# Reshaping a nanobody's interface with a DUF1476 protein

The starting design is a 117-residue nanobody that sits against a helical surface of a DUF1476 domain-containing protein from Pseudomonadota. All structures and binding effects here are computed, and none has been tested experimentally.

Target: MGRLFEDRERAEELLFARSEEARFLAHCNALRKLAAYAGERRGLDMQATETYAETLISLSVEGHRDAELLEQVRADIAARNDTIDASEMTAVFGRCLASAAEEMRATR

Starting nanobody: QVQLVESGGGLVQPGGSLRLSCAASRSISSFFRVGWYRQAPGKERESVASHYLGGITFYADSVKGRFTISRDNAKNTVYLQMNSLKPEDTAVYYCTTYKLLSNEISWGQGTQVTVSS

The two are predicted to dock like this:
């Protein structure tokens, strides 16, 4: 019984450490969630939101850092006469990251 | 729903090579991920290779340096080049596609690869 808890915790550590693909997927899915959040604030329909998500993911794959992506999302929201400060944008993305990570664990 | 048909499997000696093909019924240029999984008798299905939009690829540690995934969008085909094959590569290989926003996943019927002397 005691070894079961340790084995489970160790298995989770190994699974997390083993898979750079899982981290990549979780990050891409977090960007998808960020695009959905921004899409709702910008009044985008589903197709436009999907295109926006693909744009953010493409920029990330090309080497843009998360901070640069968040600045771009803030600017895009602001272009629709809506505002979100940098601290709130960071908090939203933090929730996107957490949600994406939890979904990755559930689909294993 | 996309239909996927694998081909190119067979019997090969250790050290040999095979090239698997996966023909898709629709354009694959918009698929977020295309990939190959395999399942050996009595084992769980495992990821072998993945190819994402933007050209990012991932490989299982057991196949790195030996297998290469690619896609040809013009032919709607995904390839897996398998070199230096080992008996432990024996499995049914499945092609898969994934669209991120719709969460649509499609699987092929599989192709058998047997590596035996």
């Amino acid at each position: 019984m005691g070894r079961l808890f340790e084995d489970r915790e160790r298995a989770e550590e190994l699974l997390f450490a083993r898979s750079e693909e899982a981290r990549f997927l979780a990050h891409c899915n977090a960007l998808r969630k960020l695009a959905a959040y921004a899409g709702e604030r910008r009044g985008l329909d589903m197709q436009a939101t999907e295109t926006y998500a693909e744009t953010l993911i493409s920029l990330s794959v090309e080497g843009h850092r998360d901070a640069e992506l968040l600045e771009q999302v803030r600017a895009d929201i602001a272009a629709r006469n809506d505002t979100i400060d940098a601290s709130e944008m960071t908090a939203v993305f933090g929730r996107c990251l957490a949600s994406a990570a939890e979904e990755m664990r559930a689909t294993r | 729903q996309v239909q996927l048909v694998e081909s190119g499997g067979g019997l090969v000696q250790p050290g040999g090579s095979l090239r698997l093909s996966c023909a898709a019924s629709r354009s694959i240029s918009s698929f977020f991920r295309v990939g190959w999984y395999r399942q050996a008798p009595g084992k769980e299905r495992e990821s072998v290779a993945s190819h994402y939009l933007g050209g990012i690829t991932f490989y299982a540690d057991s196949v790195k340096g030996r297998f290469t995934i690619s896609r040809d969008n013009a032919k709607n085909t995904v390839y897996l080049q398998m070199n230096s094959l080992k008996p432990e590569d024996t499995a049914v290989y499945y092609c898969t596609t994934y669209k991120l926003l719709s969460n649509e996943i499609s699987w092929g019927q599989g192709t058998q690869v047997t590596v035996s002397s």

Numbering runs sequentially along each chain, without an antibody scheme. The binder's R33, in CDR1, forms a salt bridge with target E21, while S50 and Y52, in CDR2, hydrogen-bond to the same glutamate. Binder residues F32, Y52, I56 and F58 cover a largely hydrophobic patch that includes target F24, L25, I57 and V61. In CDR3, L100 rests against target R32 and I57, and L101 against target E50.

Each mutant is built from and compared with the best design so far, the incumbent. Swaps always refer to the binder.

## CDR2 against the helices

Carrying F58Y, the binder is predicted to bind far worse than the starting design. F58 lies against target E20, E21 and F24. An added hydroxyl may be hard to accommodate there, but the mutant cannot be placed reliably, so the cause is uncertain. F58 stays.

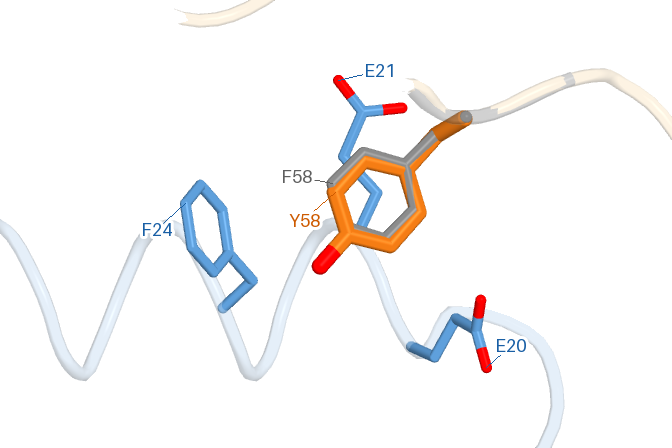
F58Y, overlaid on the earlier pose, with the old side chain in gray, the new one in orange and target E20, E21 and F24 in blue. The close-ups each come from a single predicted structure, whose polar contacts are dashed; the text counts only contacts that most of the models share.

L53K/E104T pushes predicted binding upward. L53 only grazes target V61, whereas the long, positively charged lysine forms a salt bridge with target E54. Binder position 104 has no stable contact before or after. The pose shifts, and Y52 loses target L25. The new charge pair is a plausible explanation, though neither swap is tested alone. Both enter the incumbent.

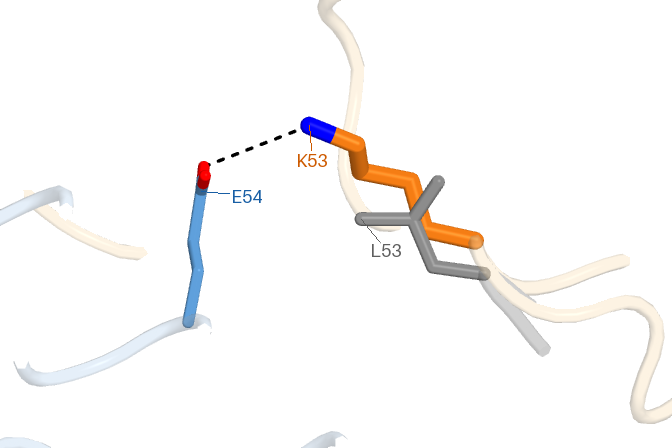
L53K beside target E54.

## CDR3 and its neighbors

The modeled interface of L101Q is worse than the incumbent's. L101 now leans on target R32 and E50, and glutamine keeps only the latter contact. Charged side chains have nonpolar stems, which probably suit leucine better than a polar amide. The swap is dropped.

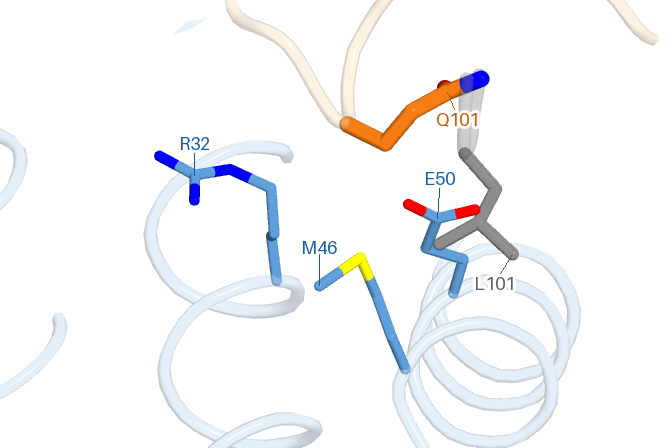
L101Q with target R32, M46 and E50.

The model says L101F strengthens the interface. Phenylalanine keeps both target R32 and E50, presumably offering their stems a broader surface. The binder also shifts, bringing in its framework: Y37 touches target L15 and hydrogen-bonds to its backbone, and S47 meets target F16. Some of the benefit may therefore arise away from the swap. F101 joins the incumbent.

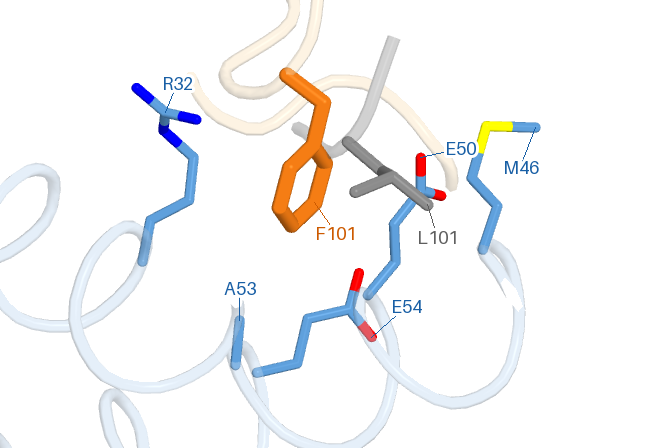
L101F among target R32, M46, E50, A53 and E54.

With I105K, the binder's predicted hold loosens. I105 nestles against target E13 and L14. Lysine might seem a natural partner for that glutamate, but it finds no lasting contact. As the pose moves, L100 gains target I57 while the Y37 and S47 contacts disappear. A nearby opposite charge does not guarantee a salt bridge, and I105 stays.

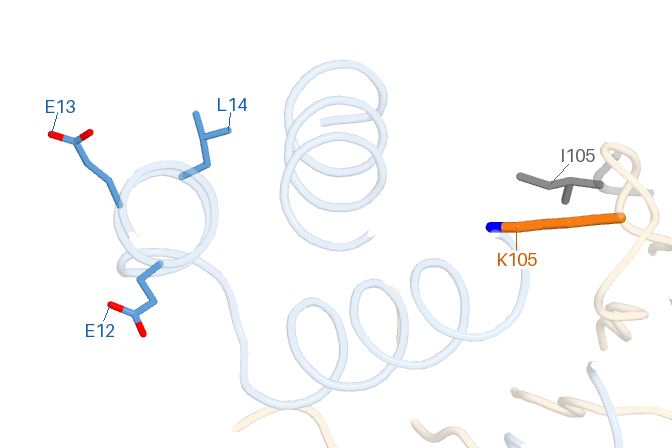
I105K near target E12, E13 and L14.

Y52H/I105V is flagged for a predicted loss of affinity. Histidine preserves the hydrogen bond to target E21 and adds contact with target L25. Valine still meets target E13 and L14, and F101 gains target E54. These contacts do not explain the loss, and neither swap can be singled out. Both are discarded.

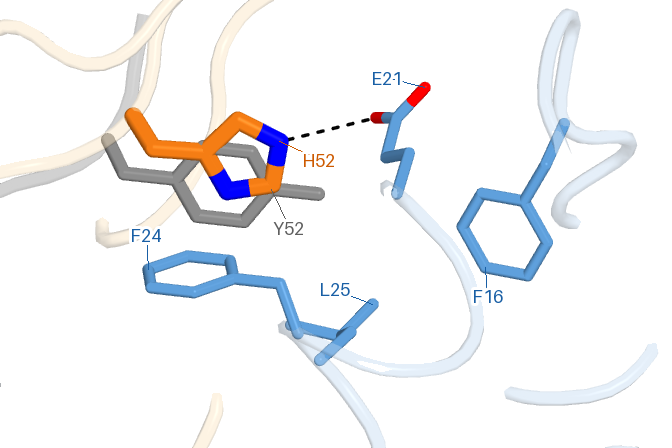
Y52H with target F16, E21, F24 and L25.

Carrying L100F/I105K, the binder is expected to bind less well than the incumbent. L100 touches target R32, and the larger ring also reaches target C28, N29 and I57. However, K105 again finds no partner, F32 loses target I57, and Y37 leaves target L15. Since I105K is unfavorable alone, the value of L100F remains open. Neither is kept.

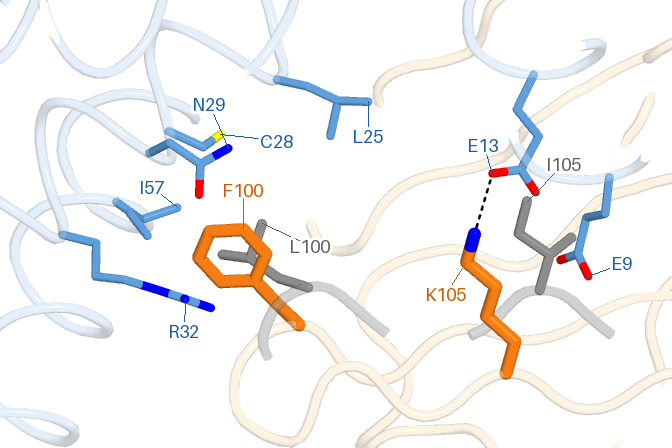
L100F/I105K with target residues including E13, C28, N29, R32 and I57.

## Around target E21

R33D drives computed binding sharply downward. Arginine pairs with target E21 and lies along target L14, while aspartate holds neither. The pose shifts and the framework contacts vanish as well. Reversing the charge removes an attraction and probably adds repulsion from this acidic stretch. The swap is rejected.

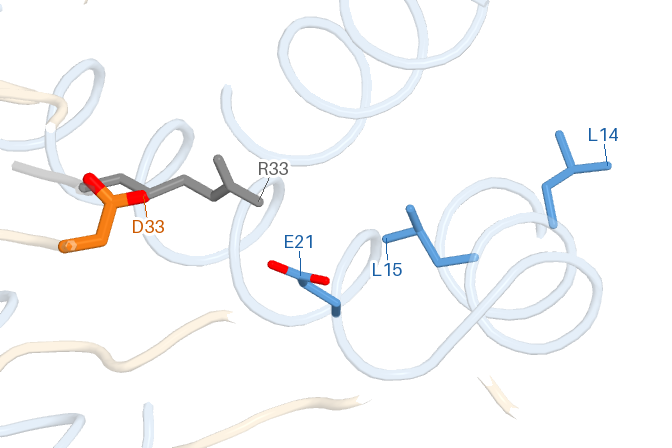
R33D with target L14, L15 and E21.

For R33N, the interface is predicted to be worse than the incumbent's. Neutral asparagine also loses target E21 and L14, and binder Y98 comes away from target L25. Repulsion thus seems to be only part of the aspartate's problem: arginine's reach and positive charge appear valuable in themselves. R33 stays.

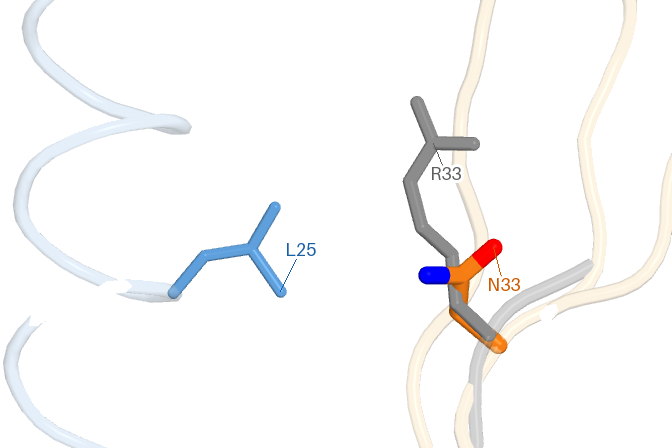
R33N and target L25, with the old binder overlaid on the new pose.

According to the model, F58G weakens the interface. Glycine has no side chain to cover target E20, E21 and F24, and the binder adopts a different pose. Together with F58Y, this suggests a site suited to a plain nonpolar ring, which the incumbent retains.

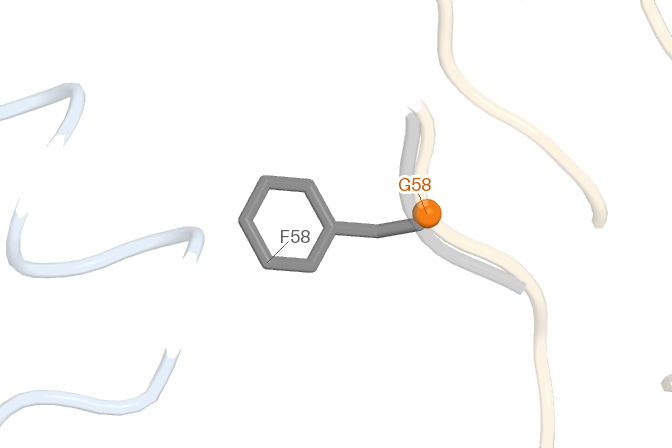
F58G, with the old binder overlaid on the new pose and no target residue near enough to draw.

With R33H/F101P, the modeled grip loosens greatly. Histidine, shorter than arginine and mostly neutral, loses target E21 and L14. Proline gives up target E50, only brushes target R32, and may constrain CDR3. Binder F32, Y37 and Y98 also lose contacts. Two separate parts of the interface suffer at once, so the blame cannot be divided, and the pair is dropped.

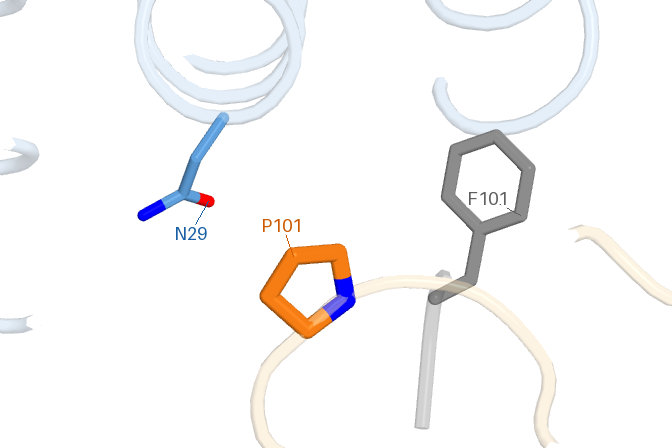
F101P and target N29, with the old binder overlaid on the new pose.

## Target E54 and the CDR3 loop

K53D moves predicted binding downward. The salt bridge to target E54 gives way to a glancing contact with target V61, and in the shifted pose F32 loses target L25 and C28. This fits a preference for positive over negative charge near the glutamate. K53 stays.

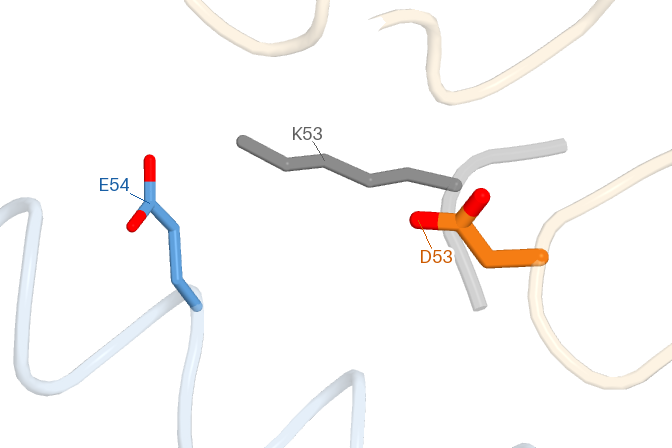
K53D beside target E54.

The computed interface of Y98K/F101E is poorer than the incumbent's. Y98 lies against target L14 and L25, but lysine engages neither leucine. E101 replaces the ring that covers target R32 and E50 with a negative charge close to target E54. Lost nonpolar contact and repulsion could both contribute, and neither swap is kept.

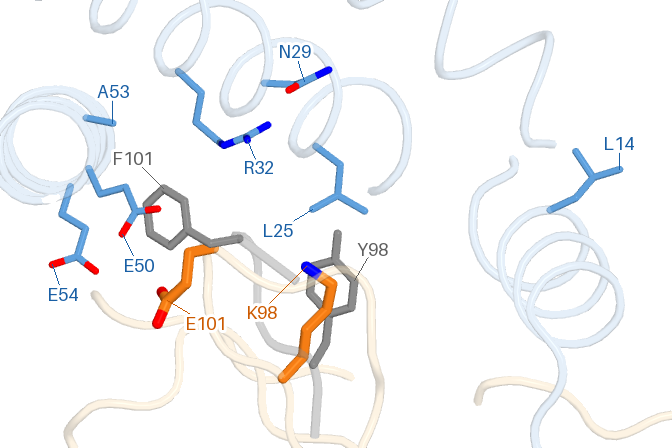
Y98K/F101E with target residues including L14, L25, R32, E50 and E54.

The model has Y98W strengthening the interface. Surprisingly, tryptophan gives up target L14 and L25 and makes no persistent contact of its own. Instead the binder resettles: F32 trades target L25 for F24 and V61, Y52 regains target L25, and Y37 releases target L15. The benefit is presumably indirect, perhaps because the bulkier ring changes how the loops sit on the hydrophobic patch. W98 joins the incumbent.

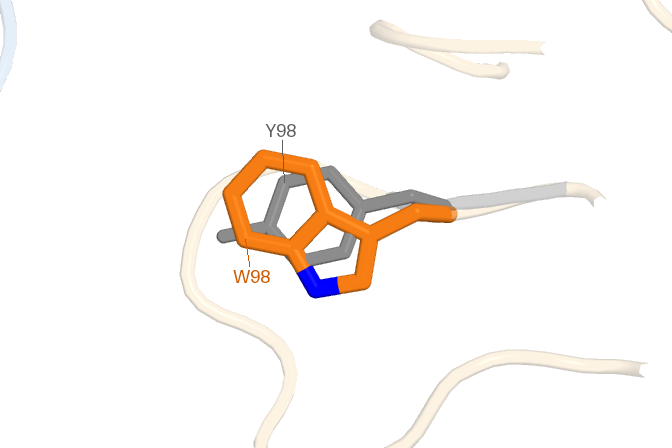
Y98W, with the old binder overlaid on the new pose and no target residue within drawing range.

## From target E21 to V61

S50D/F101V is flagged for a large predicted drop in affinity. Serine's hydrogen bond to target E21 is replaced by two carboxylates close together. Meanwhile F101, which now spans target R32, A53, E54 and I57, shrinks to a valine touching target E50 and E54. Repulsion and reduced coverage are both plausible causes, and the incumbent stands.

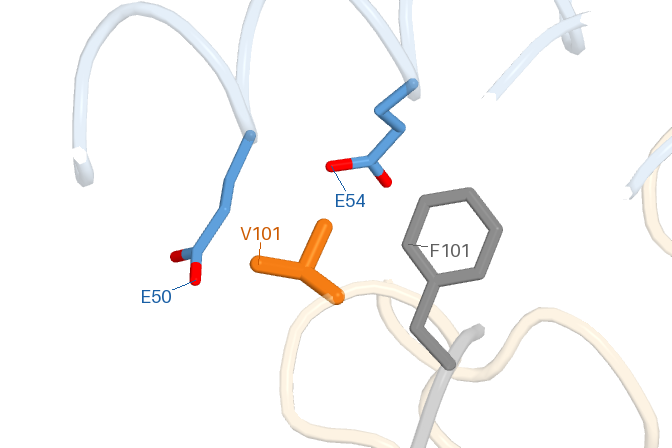
F101V with target E50 and E54, the old binder overlaid on the new pose.

Carrying Y52F, the binder is severely impaired in predicted binding. The ring still meets target E21, F24 and L25, but without its hydroxyl it cannot hydrogen-bond to the glutamate. The pose shifts, taking F32 off target V61 and both L100 and F101 off target E54. That bond probably helps position the binder, although Y52H/I105V suggests that keeping it is no guarantee. Y52 stays.

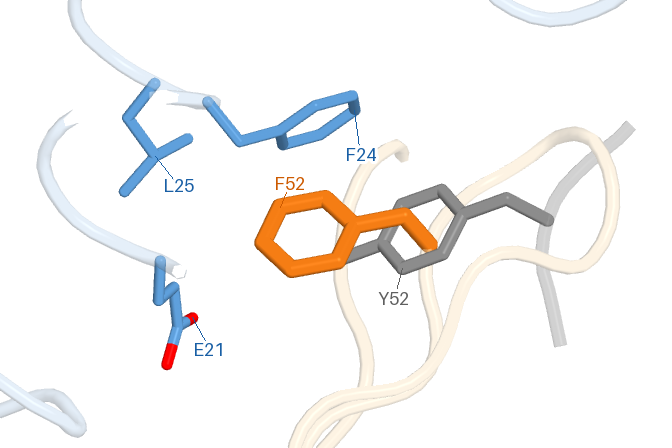
Y52F with target E21, F24 and L25.

G54P pushes expected binding downward. Glycine scarcely reaches target V61, whereas proline settles against target S58 and V61. Binder K53 also recovers its salt bridge to target E54, which is absent in the incumbent. Yet F32 loses target F24 and V61, and L100 loses target E54. A stiffer CDR2 may buy local contacts at the expense of the wider fit, and G54 is retained.

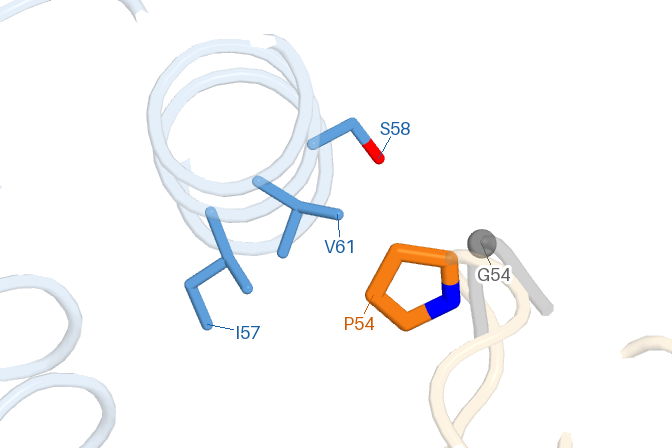
G54P with target I57, S58 and V61, the old binder overlaid on the new pose.

## The interface as a whole

The best design is L53K/Y98W/L101F/E104T. It is predicted to bind far better than the start, and its interface is modeled with confidence.

Final nanobody: QVQLVESGGGLVQPGGSLRLSCAASRSISSFFRVGWYRQAPGKERESVASHYKGGITFYADSVKGRFTISRDNAKNTVYLQMNSLKPEDTAVYYCTTWKLFSNTISWGQGTQVTVSS

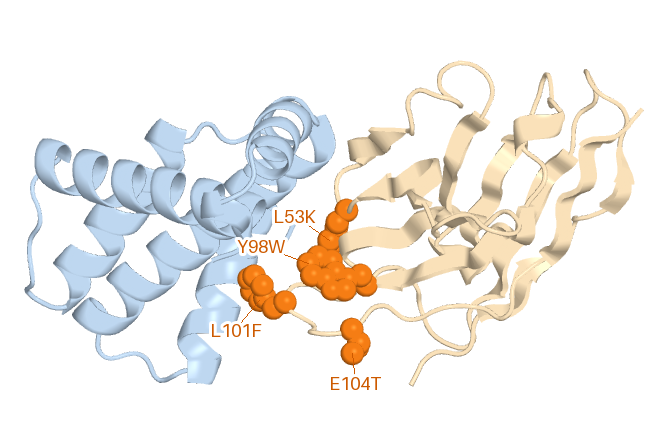
The final complex, with the target in pale blue, the binder in pale orange and the changed side chains as orange spheres.

The predictions favor a binder that surrounds target E21 with a long positive side chain, R33, and the hydroxyls of S50 and Y52. Beside these, binder F32, Y52, I56 and F58 cover the hydrophobic patch around target F24. In CDR3, nonpolar L100 and aromatic F101 lie across target E54 and I57, with the ring extending to target R32 and A53. Tryptophan is favored at binder position 98, apparently indirectly. Lysine is preferred to aspartate at 53, although its salt bridge depends on the pose, and T104 has no demonstrated role of its own.

On the binder, the predictions argue against acids facing target glutamates, removing the Y52 hydroxyl, replacing F58 with tyrosine or glycine, and placing proline at 54, glutamine at 101 or lysine at 105. They favor swaps that preserve the network around target E21 and suit the fit of the whole interface.